The target is a GIY-YIG domain-containing protein from Fusobacterium: MDYYVYIIRCKDNSLYTGITTDVERRYKEHKQGTGAKYTKSKGVLKIEIIFKCNGRGEASKIEYYIKKMTKDQKERELNEIKGFKTLILRDLGIIVE

The starting antibody Fv, with each chain numbered sequentially: VH: QVQLQESGPGLVKPSETLSLTCTVSGFSLSFYFIHWVRQAPGKGLEWLGVIEVGGGAEYNTPFTSRLTISVDTSKNQFSLKLSSVTAADTAVYYCARESSSDFDHWGQGTLVTVSS VL: EIVLTQSPDFQSVTPKEKVTITCRASQSASAFLHWYQQKPDQSPKLLIKHVSQLQSGIPSRFSGSGSGTDFTLTINSLEAEDAATYYCQQMSSDLLTFGQGTKLEIK

Predicted structure:
């Protein structure tokens, strides 16, 4: 089953990371303020990136990896997406689309 | 305040279908993954499967032919159906909410006994 | 499937002692190894997430360590209320598994 890892830019310029099997529905919930407490309080600006991977285990590993990154590290990787995918492959052994 | 509560019949006859519900409150049900876990009397925990609203369900290998997990968003309820039950299916059944790959909130559990 | 094997299955312990429970995974669980406490007639309670992260509200006498396939739950200075069954759980793969449990009994 396909899983997705996504990063949302909030209105205060902070970043939120989550996983889902349905990005469109999950993002709609974030925009409506009916989802995570963090994005409800901060407000949603846009989706910065969506990674497609295989299964729940891969998605959870990628989410955990990204959540341990500093804000500066996330910002650098978001400026060069091919590099971000390469970093995920290097450190986790996971190929994302 | 996050709450999950299982409910079901208590007693089910062999070969019939076990049906349970997990009623949730205090969080958006469509935002989280909900898991089902069971525990036979005196035994350990056994993972049954998981669901995300709109994404479908995934099942532990031994249960793929007998288990159905579903959701009714209008009732804030997750449901479990296990067909063709035997005495081996006697257990306490739990629903649990996943937060960042761990189960941070569990229901209190409901005992289902499979007996003639 | 990743099989989790705990040791010991059962241990009778004295208050104030240090208790160590091990969990061995048949394949690497990476950082996706969690520990739960279950007291009689209660649902499981999350103690430690991601190997070593103490869950909010859990006493600091509980700690976790390990990596790869070998993991340890430690209770420093055991208290009577710690009599319970402890489970490790992995979520590194699509098929979630629990260890068989370790029952601690107070002498």
């Amino acid at each position: 089953m396909d899983y997705y890892v996504y990063i949302i830019r909030c209105k205060d310029n902070s970043l939120y990371t989550g996983i889902t099997t349905d990005v469109e529905r999950r993002y709609k919930e974030h925009k409506q303020g009916t989802g995570a407490k963090y994005t409800k309080s901060k407000g949603v600006l846009k989706i910065e990136i969506i990674f497609k991977c295989n299964g729940r285990g891969e998605a959870s590993k990628i989410e955990y990896y990204i959540k341990k990154m500093t804000k500066d590290q996330k910002e650098r990787e978001l400026n060069e997406i091919k590099g971000f995918k390469t970093l995920i492959l290097r450190d986790l052994g996971i190929i994302v689309e | 305040q996050v709450q999950l509560q299982e409910s079901g019949p208590g007693l089910v006859k062999p070969s019939e279908t076990l049906s349970l519900t997990c009623t949730v409150s205090g969080f958006s049900l469509s935002f989280y993954f909900i898991h089902w876990v069971r525990q036979a009397p005196g035994k350990g925990l056994e993972w049954l499967g998981v669901i995300e609203v709109g994404g479908g369900a995934e099942y532990n290998t031994p249960f793929t032919s007998r288990l159905t997990i579903s959701v009714d968003t209008s009732k804030n309820q997750f449901s479990l159906k296990l067909s063709s039950v035997t005495a081996a299916d006697t257990a306490v059944y739990y629903c649990a909410r996943e937060s960042s790959s761990d189960f941070d909130h569990w229901g209190q559990g409901t005992l289902v006994t499979v007996s003639s | 499937e990743i099989v989790l094997t705990q040791s010991p299955d059962f241990q009778s312990v004295t208050p104030k002692e240090k208790v160590t429970i091990t969990c061995r995974a048949s394949q690497s669980a990476s950082a996706f190894l969690h520990w739960y406490q279950q007291k009689p007639d209660q649902s499981p309670k999350l103690l430690i997430k991601h190997v070593s992260q103490l869950q909010s509200g859990i006493p600091s006498r509980f700690s976790g360590s390990g990596s790869g396939t070998d993991f340890t739950l430690t209770i420093n200075s055991l208290e009577a209320e710690d009599a319970a069954t402890y489970y490790c759980q992995q979520m590194s793969s699509d098929l979630l598994t629990f260890g068989q449990g370790t029952k601690l009994e107070i002498k």

Every structure and binding outcome here comes from a model, and none has been measured.

The first trial makes heavy S100G in CDR-H3, where serine only brushes target Glu63 and Lys67. Is this variant predicted to bind more tightly than the template, our best design so far? No, less tightly. The model cannot place it confidently, so contacts offer no explanation, though glycine may make the loop too flexible.

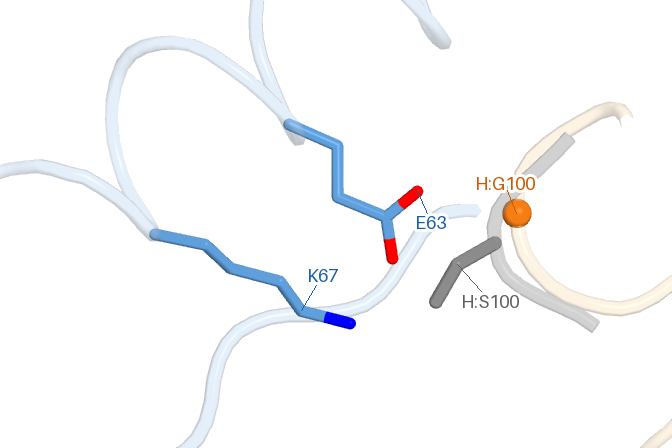
Heavy S100G beside target Glu63 and Lys67, with the old side chain gray, the new one orange and target residues blue. In every panel, a dashed line is a polar contact in that particular model; the discussion ignores those that don't recur across predictions.

Light F32L replaces a CDR-L1 ring resting against Ser60, Lys61 and Tyr64 on a target helix. Would you expect a stronger or weaker binder? Far stronger, by prediction, and this becomes the template. Leucine touches the same residues, so the gain probably comes from a smaller, branched side chain fitting the helix better than a flat ring.

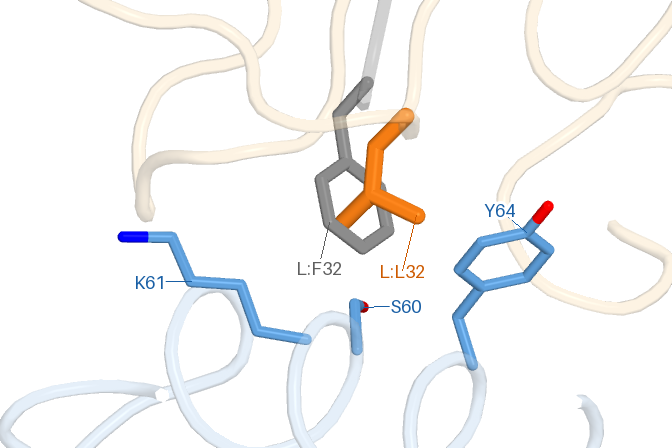
Light F32L with target Ser60, Lys61 and Tyr64.

In CDR-H2, heavy Glu52 hydrogen-bonds to target Thr20 and Thr21 and forms salt bridges with Arg25 and Arg26. Should we prioritize making heavy E52Y? No, predicted binding falls sharply. No reliable pose emerges, but tyrosine removes the charge and may crowd this polar site.

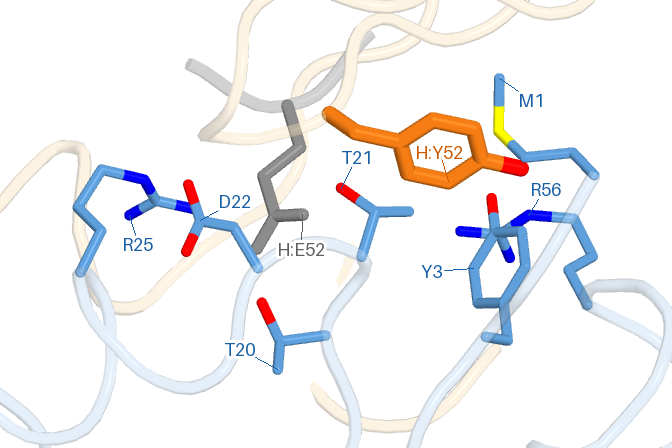
Heavy E52Y overlaid on the template's pose, with target Met1, Tyr3, Thr20, Thr21 and Arg25.

Heavy Phe33, in CDR-H1, lies against Tyr3, Ile19 and Thr20 on the target's strands. Is heavy F33M a gain-of-binding mutation? No, the computed loss is large. Methionine keeps only Ile19, and nearby heavy Ser30 and Phe31 rearrange their contacts. The ring probably both covers this patch and steadies its own loop.

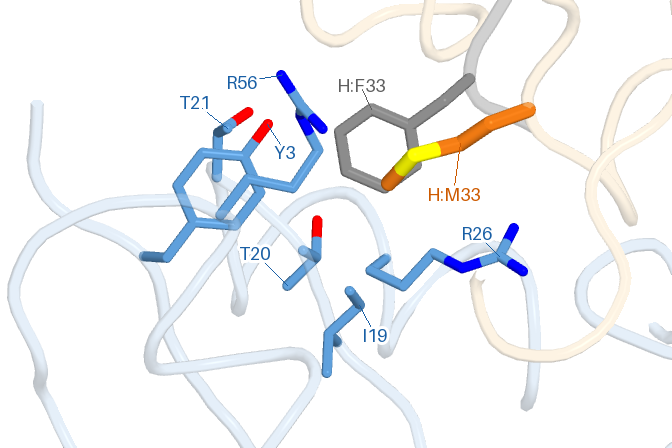
Heavy F33M with target Tyr3, Ile19 and Thr20.

Heavy F33T puts a small polar residue in place of that same ring. Does it favor binding or disfavor it? It disfavors it, the model says. Threonine merely grazes target Arg56, and the neighboring contacts shift as they do with methionine. Lost aromatic packing may underlie both results, though the contacts do not explain why methionine fares worse.

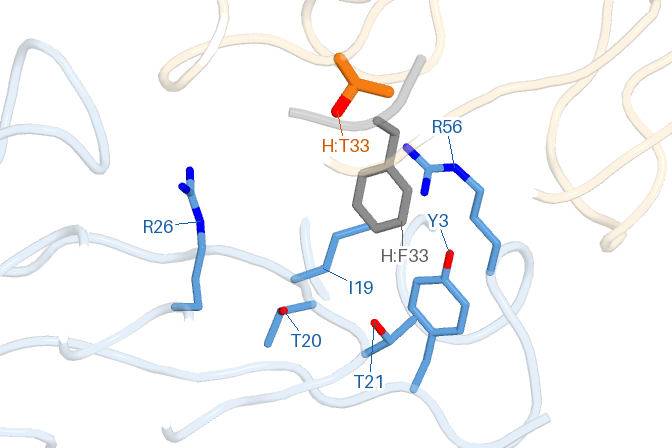
Heavy F33T with target Tyr3, Ile19, Thr20 and Arg56.

Heavy E58D shortens a CDR-H2 glutamate that leans on target Met1 and Tyr3 and hydrogen-bonds to the latter. Would you label it gain, loss or neutral? A predicted loss. Aspartate keeps the hydrogen bond but gives up the packing, which suggests that glutamate's extra methylene matters.

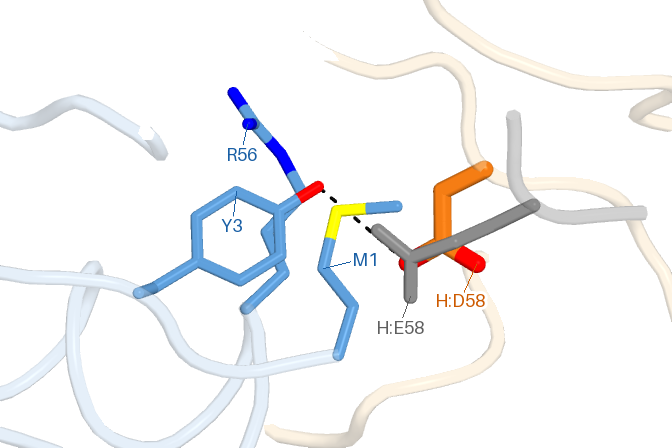
Heavy E58D with target Met1, Tyr3 and Arg56.

In CDR-L3, light Asp94 sits against target Gly55 and hydrogen-bonds to the backbone of Arg56 and Gly57. Should light D94L bind more tightly than the template? No, far less tightly in the model. Leucine finds no lasting contact. Backbone NH groups at the start of a helix suit a carboxylate, and a hydrocarbon presumably leaves them unsatisfied.

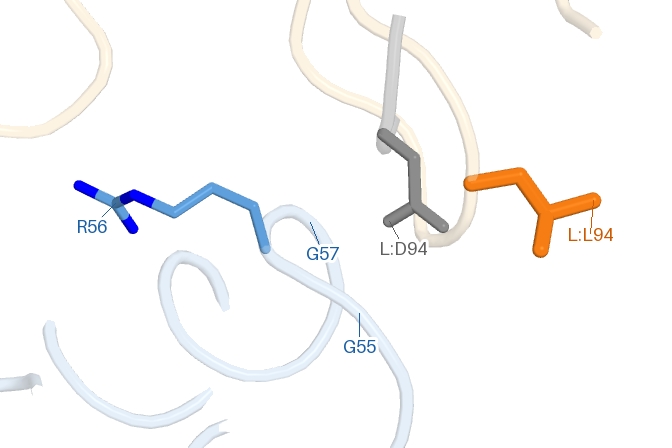
Light D94L with target Gly55, Arg56 and Gly57.

Heavy S28N alters a CDR-H1 serine in faint contact with target Glu29 and Thr34. Would you call the result stronger or weaker? Neither, as predicted binding is comparable, and the template stays. Asparagine hydrogen-bonds to Glu29 and the Thr34 backbone, but heavy Ser30 loses its bond to target Glu29, and heavy Glu52 its packing against target Arg25. These changes may cancel.

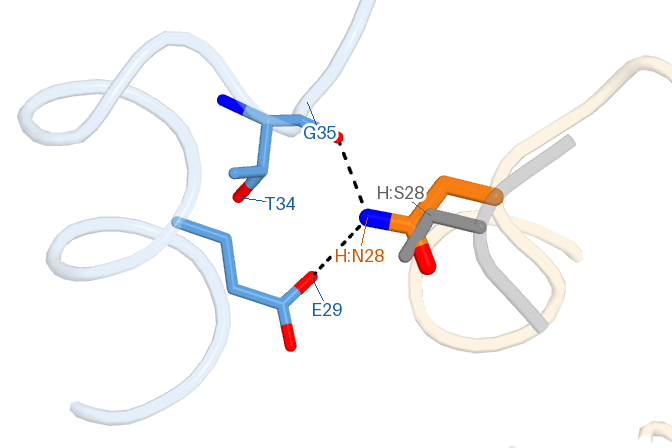
Heavy S28N with target Glu29, Thr34 and Gly35.

Heavy Ser101, in CDR-H3, just reaches target Ser60. Does heavy S101D deserve priority? No, computed binding falls. Aspartate makes the same marginal contact, so the cause is unclear. Perhaps a charge is costly at an interface that offers it no partner.

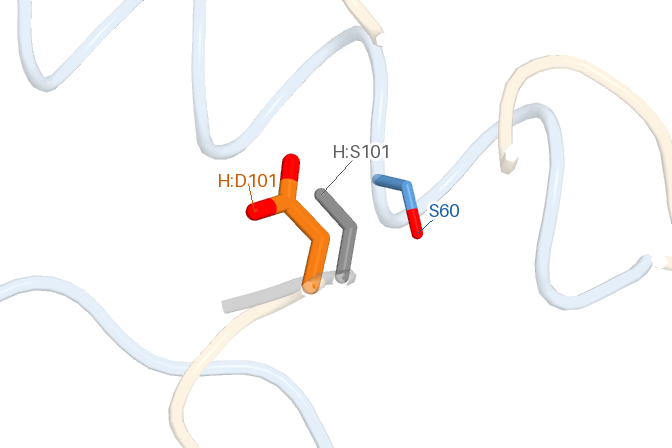
Heavy S101D with target Ser60.

Light M91A trims a CDR-L3 methionine that presses against target Arg56. Should it count as a gain of binding? Yes, a gain is predicted, and it joins light F32L in the template. Alanine only skims target Gly57 and Ser60, while heavy Val53 now packs against target Arg25. Removing bulk may let the whole antibody settle better.

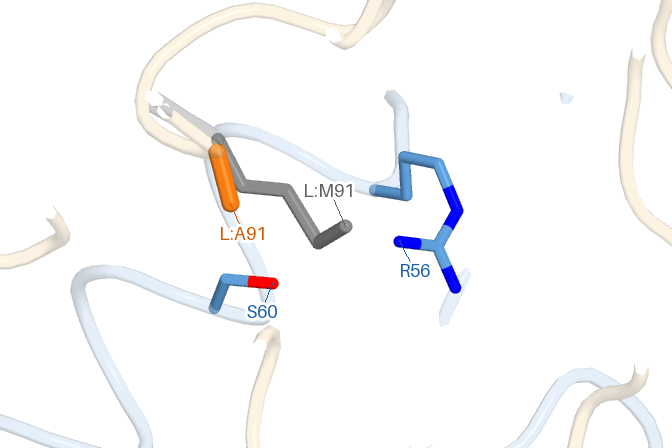
Light M91A with target Arg56 and Ser60.

In this template, heavy Ser100 hydrogen-bonds to target Glu63. Does heavy S100R favor binding or disfavor it? Neither, it seems from the prediction, so serine stays. Arginine forms a salt bridge with target Glu63 and hydrogen-bonds to Tyr16 and the Thr17 backbone. However, it also lies against the positive target Lys67, and heavy Phe31 loses contact with target Glu29, which may offset the new bonds.

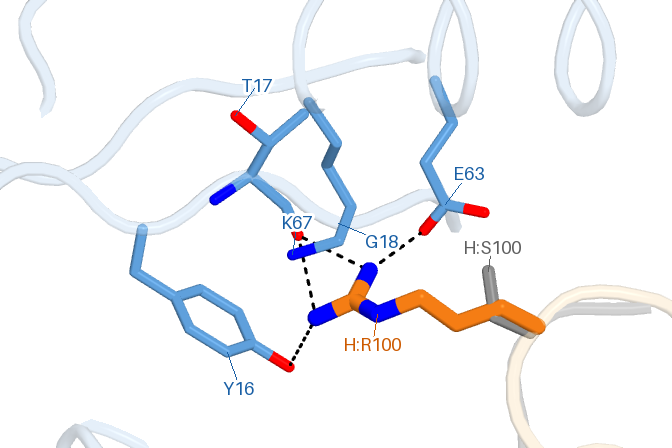
Heavy S100R with target Tyr16, Thr17, Glu63 and Lys67.

Heavy S100Q exchanges that serine, bonded to target Glu63, for a longer uncharged residue. Gain, loss or neutral? Neutral in the model, and it is not carried forward. Glutamine rests on target Glu63 and Lys67 and hydrogen-bonds to the lysine, apparently trading one modest interaction for another.

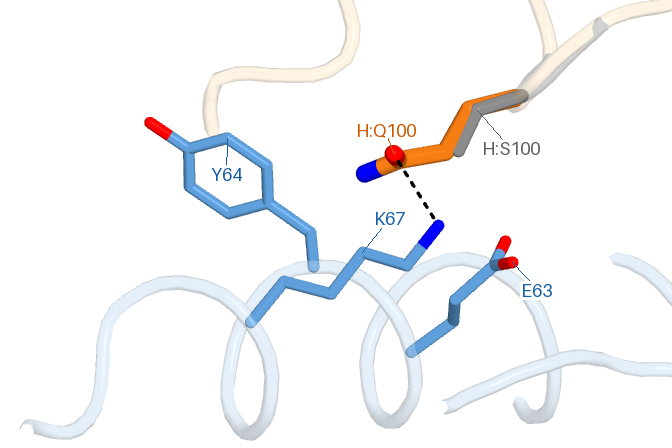
Heavy S100Q with target Glu63, Tyr64 and Lys67.

This trial makes heavy E52Y on the updated template, where the glutamate bonds to target Thr20 and Thr21 and pairs with Arg26. Is the variant expected to bind more tightly here? No, far less tightly. Again its placement is uncertain, and the likely mismatch of size and charge seems to persist with light M91A present.

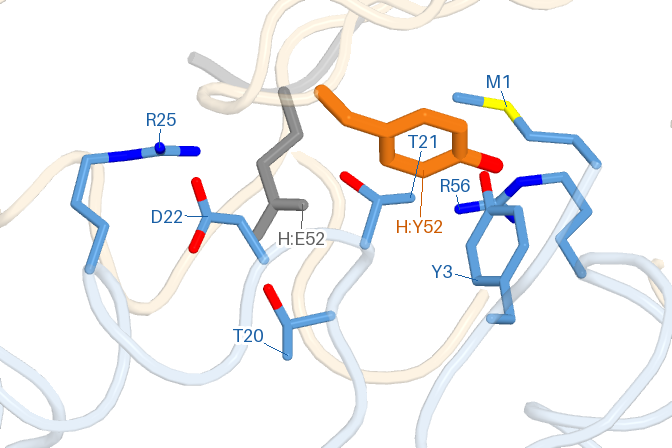
Heavy E52Y overlaid on the updated template's pose, with target Thr20, Thr21, Asp22, Arg25 and Arg56.

Light L32I moves the branch point of the side chain lying on target Ser60, Lys61 and Tyr64. Is the result a stronger or weaker binder? Neither, by computation, so leucine remains. Isoleucine keeps those contacts, and light Ser30 now meets target Lys61. The helix seems to accept either aliphatic shape.

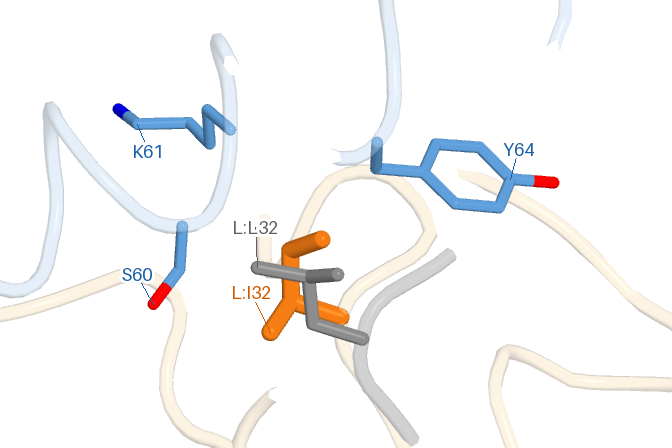
Light L32I with target Ser60, Lys61 and Tyr64.

Heavy E52Q keeps the shape of the glutamate that engages target Thr20, Thr21 and Arg26, but removes its charge. Should we prioritize it? No, predicted binding drops. Glutamine retains the threonine hydrogen bonds and adds one to target Arg25, yet the salt bridge disappears, along with some nearby packing. Since tyrosine does worse still, both charge and size probably matter.

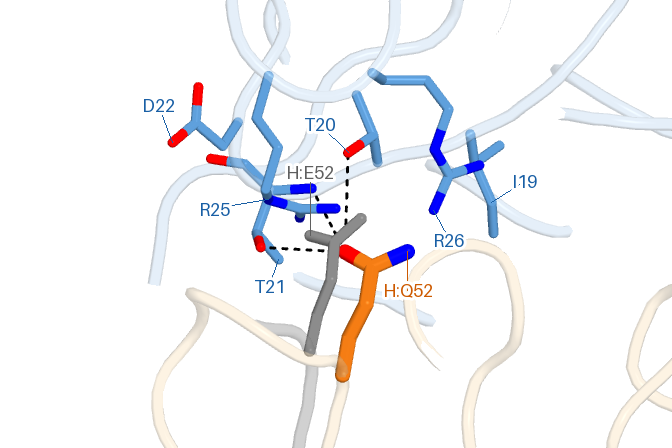
Heavy E52Q with target Thr20, Thr21, Arg25 and Arg26.

Heavy Gly56, in CDR-H2, has only a glancing contact with target Met1. Is heavy G56E a gain-of-binding mutation? No, modeled binding is about the same, and the template is kept. Glutamate also scarcely reaches Met1, while heavy Phe31 trades target Glu29 for Tyr16. This position looks peripheral.

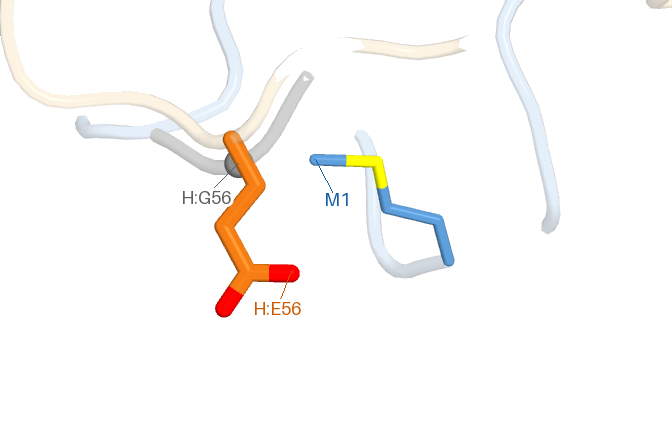
Heavy G56E with target Met1.

Light D94E lengthens the acid that sits on target Gly55 and holds the backbone of Arg56 and Gly57. Does that favor binding or disfavor it? The prediction is that it disfavors it. Glutamate keeps the Gly55 and Arg56 contacts but loses the bond to Gly57, probably because the longer chain misplaces its carboxylate.

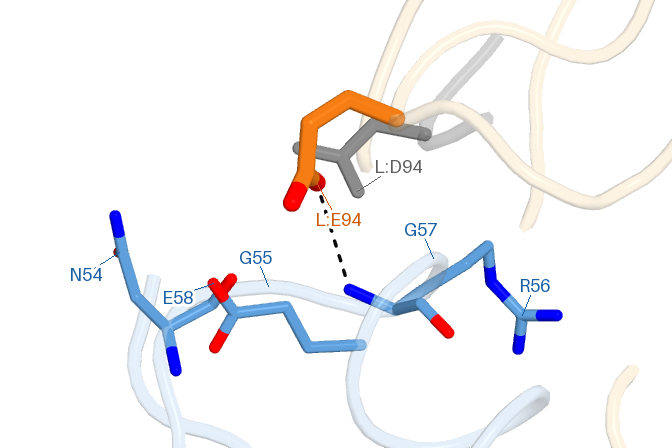
Light D94E with target Gly55, Arg56 and Gly57.

The best design overall carries light F32L and light M91A, and is predicted to bind far better than the start, with a confidently modeled interface: VH: QVQLQESGPGLVKPSETLSLTCTVSGFSLSFYFIHWVRQAPGKGLEWLGVIEVGGGAEYNTPFTSRLTISVDTSKNQFSLKLSSVTAADTAVYYCARESSSDFDHWGQGTLVTVSS VL: EIVLTQSPDFQSVTPKEKVTITCRASQSASALLHWYQQKPDQSPKLLIKHVSQLQSGIPSRFSGSGSGTDFTLTINSLEAEDAATYYCQQASSDLLTFGQGTKLEIK

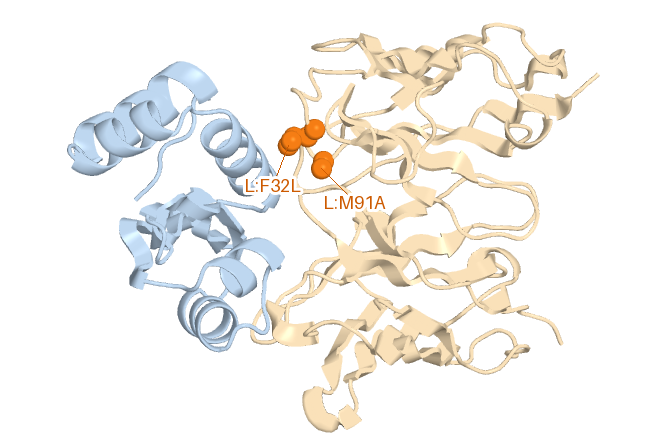
The final complex, with the target pale blue, the antibody pale orange, and light Leu32 and Ala91 as orange spheres.

So what does this target want from a binder? On the light chain, the predictions favor leucine or isoleucine at 32 against target Ser60, Lys61 and Tyr64, a small alanine at 91, and aspartate at 94 to meet the backbone of target Arg56 and Gly57. On the heavy chain, they favor an aromatic Phe33 over the target's strands, a charged Glu52 beside target Thr20, Thr21 and Arg26, and the full length of Glu58 against target Met1 and Tyr3. Heavy Phe31 also packs broadly and heavy Glu98 pairs with target Arg56, though neither is varied here.

The predictions argue against bulk or lost charge at heavy 52, removing the ring at heavy 33, changing the length of the acids at heavy 58 and light 94, and placing leucine at light 94, glycine at heavy 100 or aspartate at heavy 101. Larger polar residues at heavy 28, 56 and 100 are tolerated, but bring no predicted gain even when they make new bonds.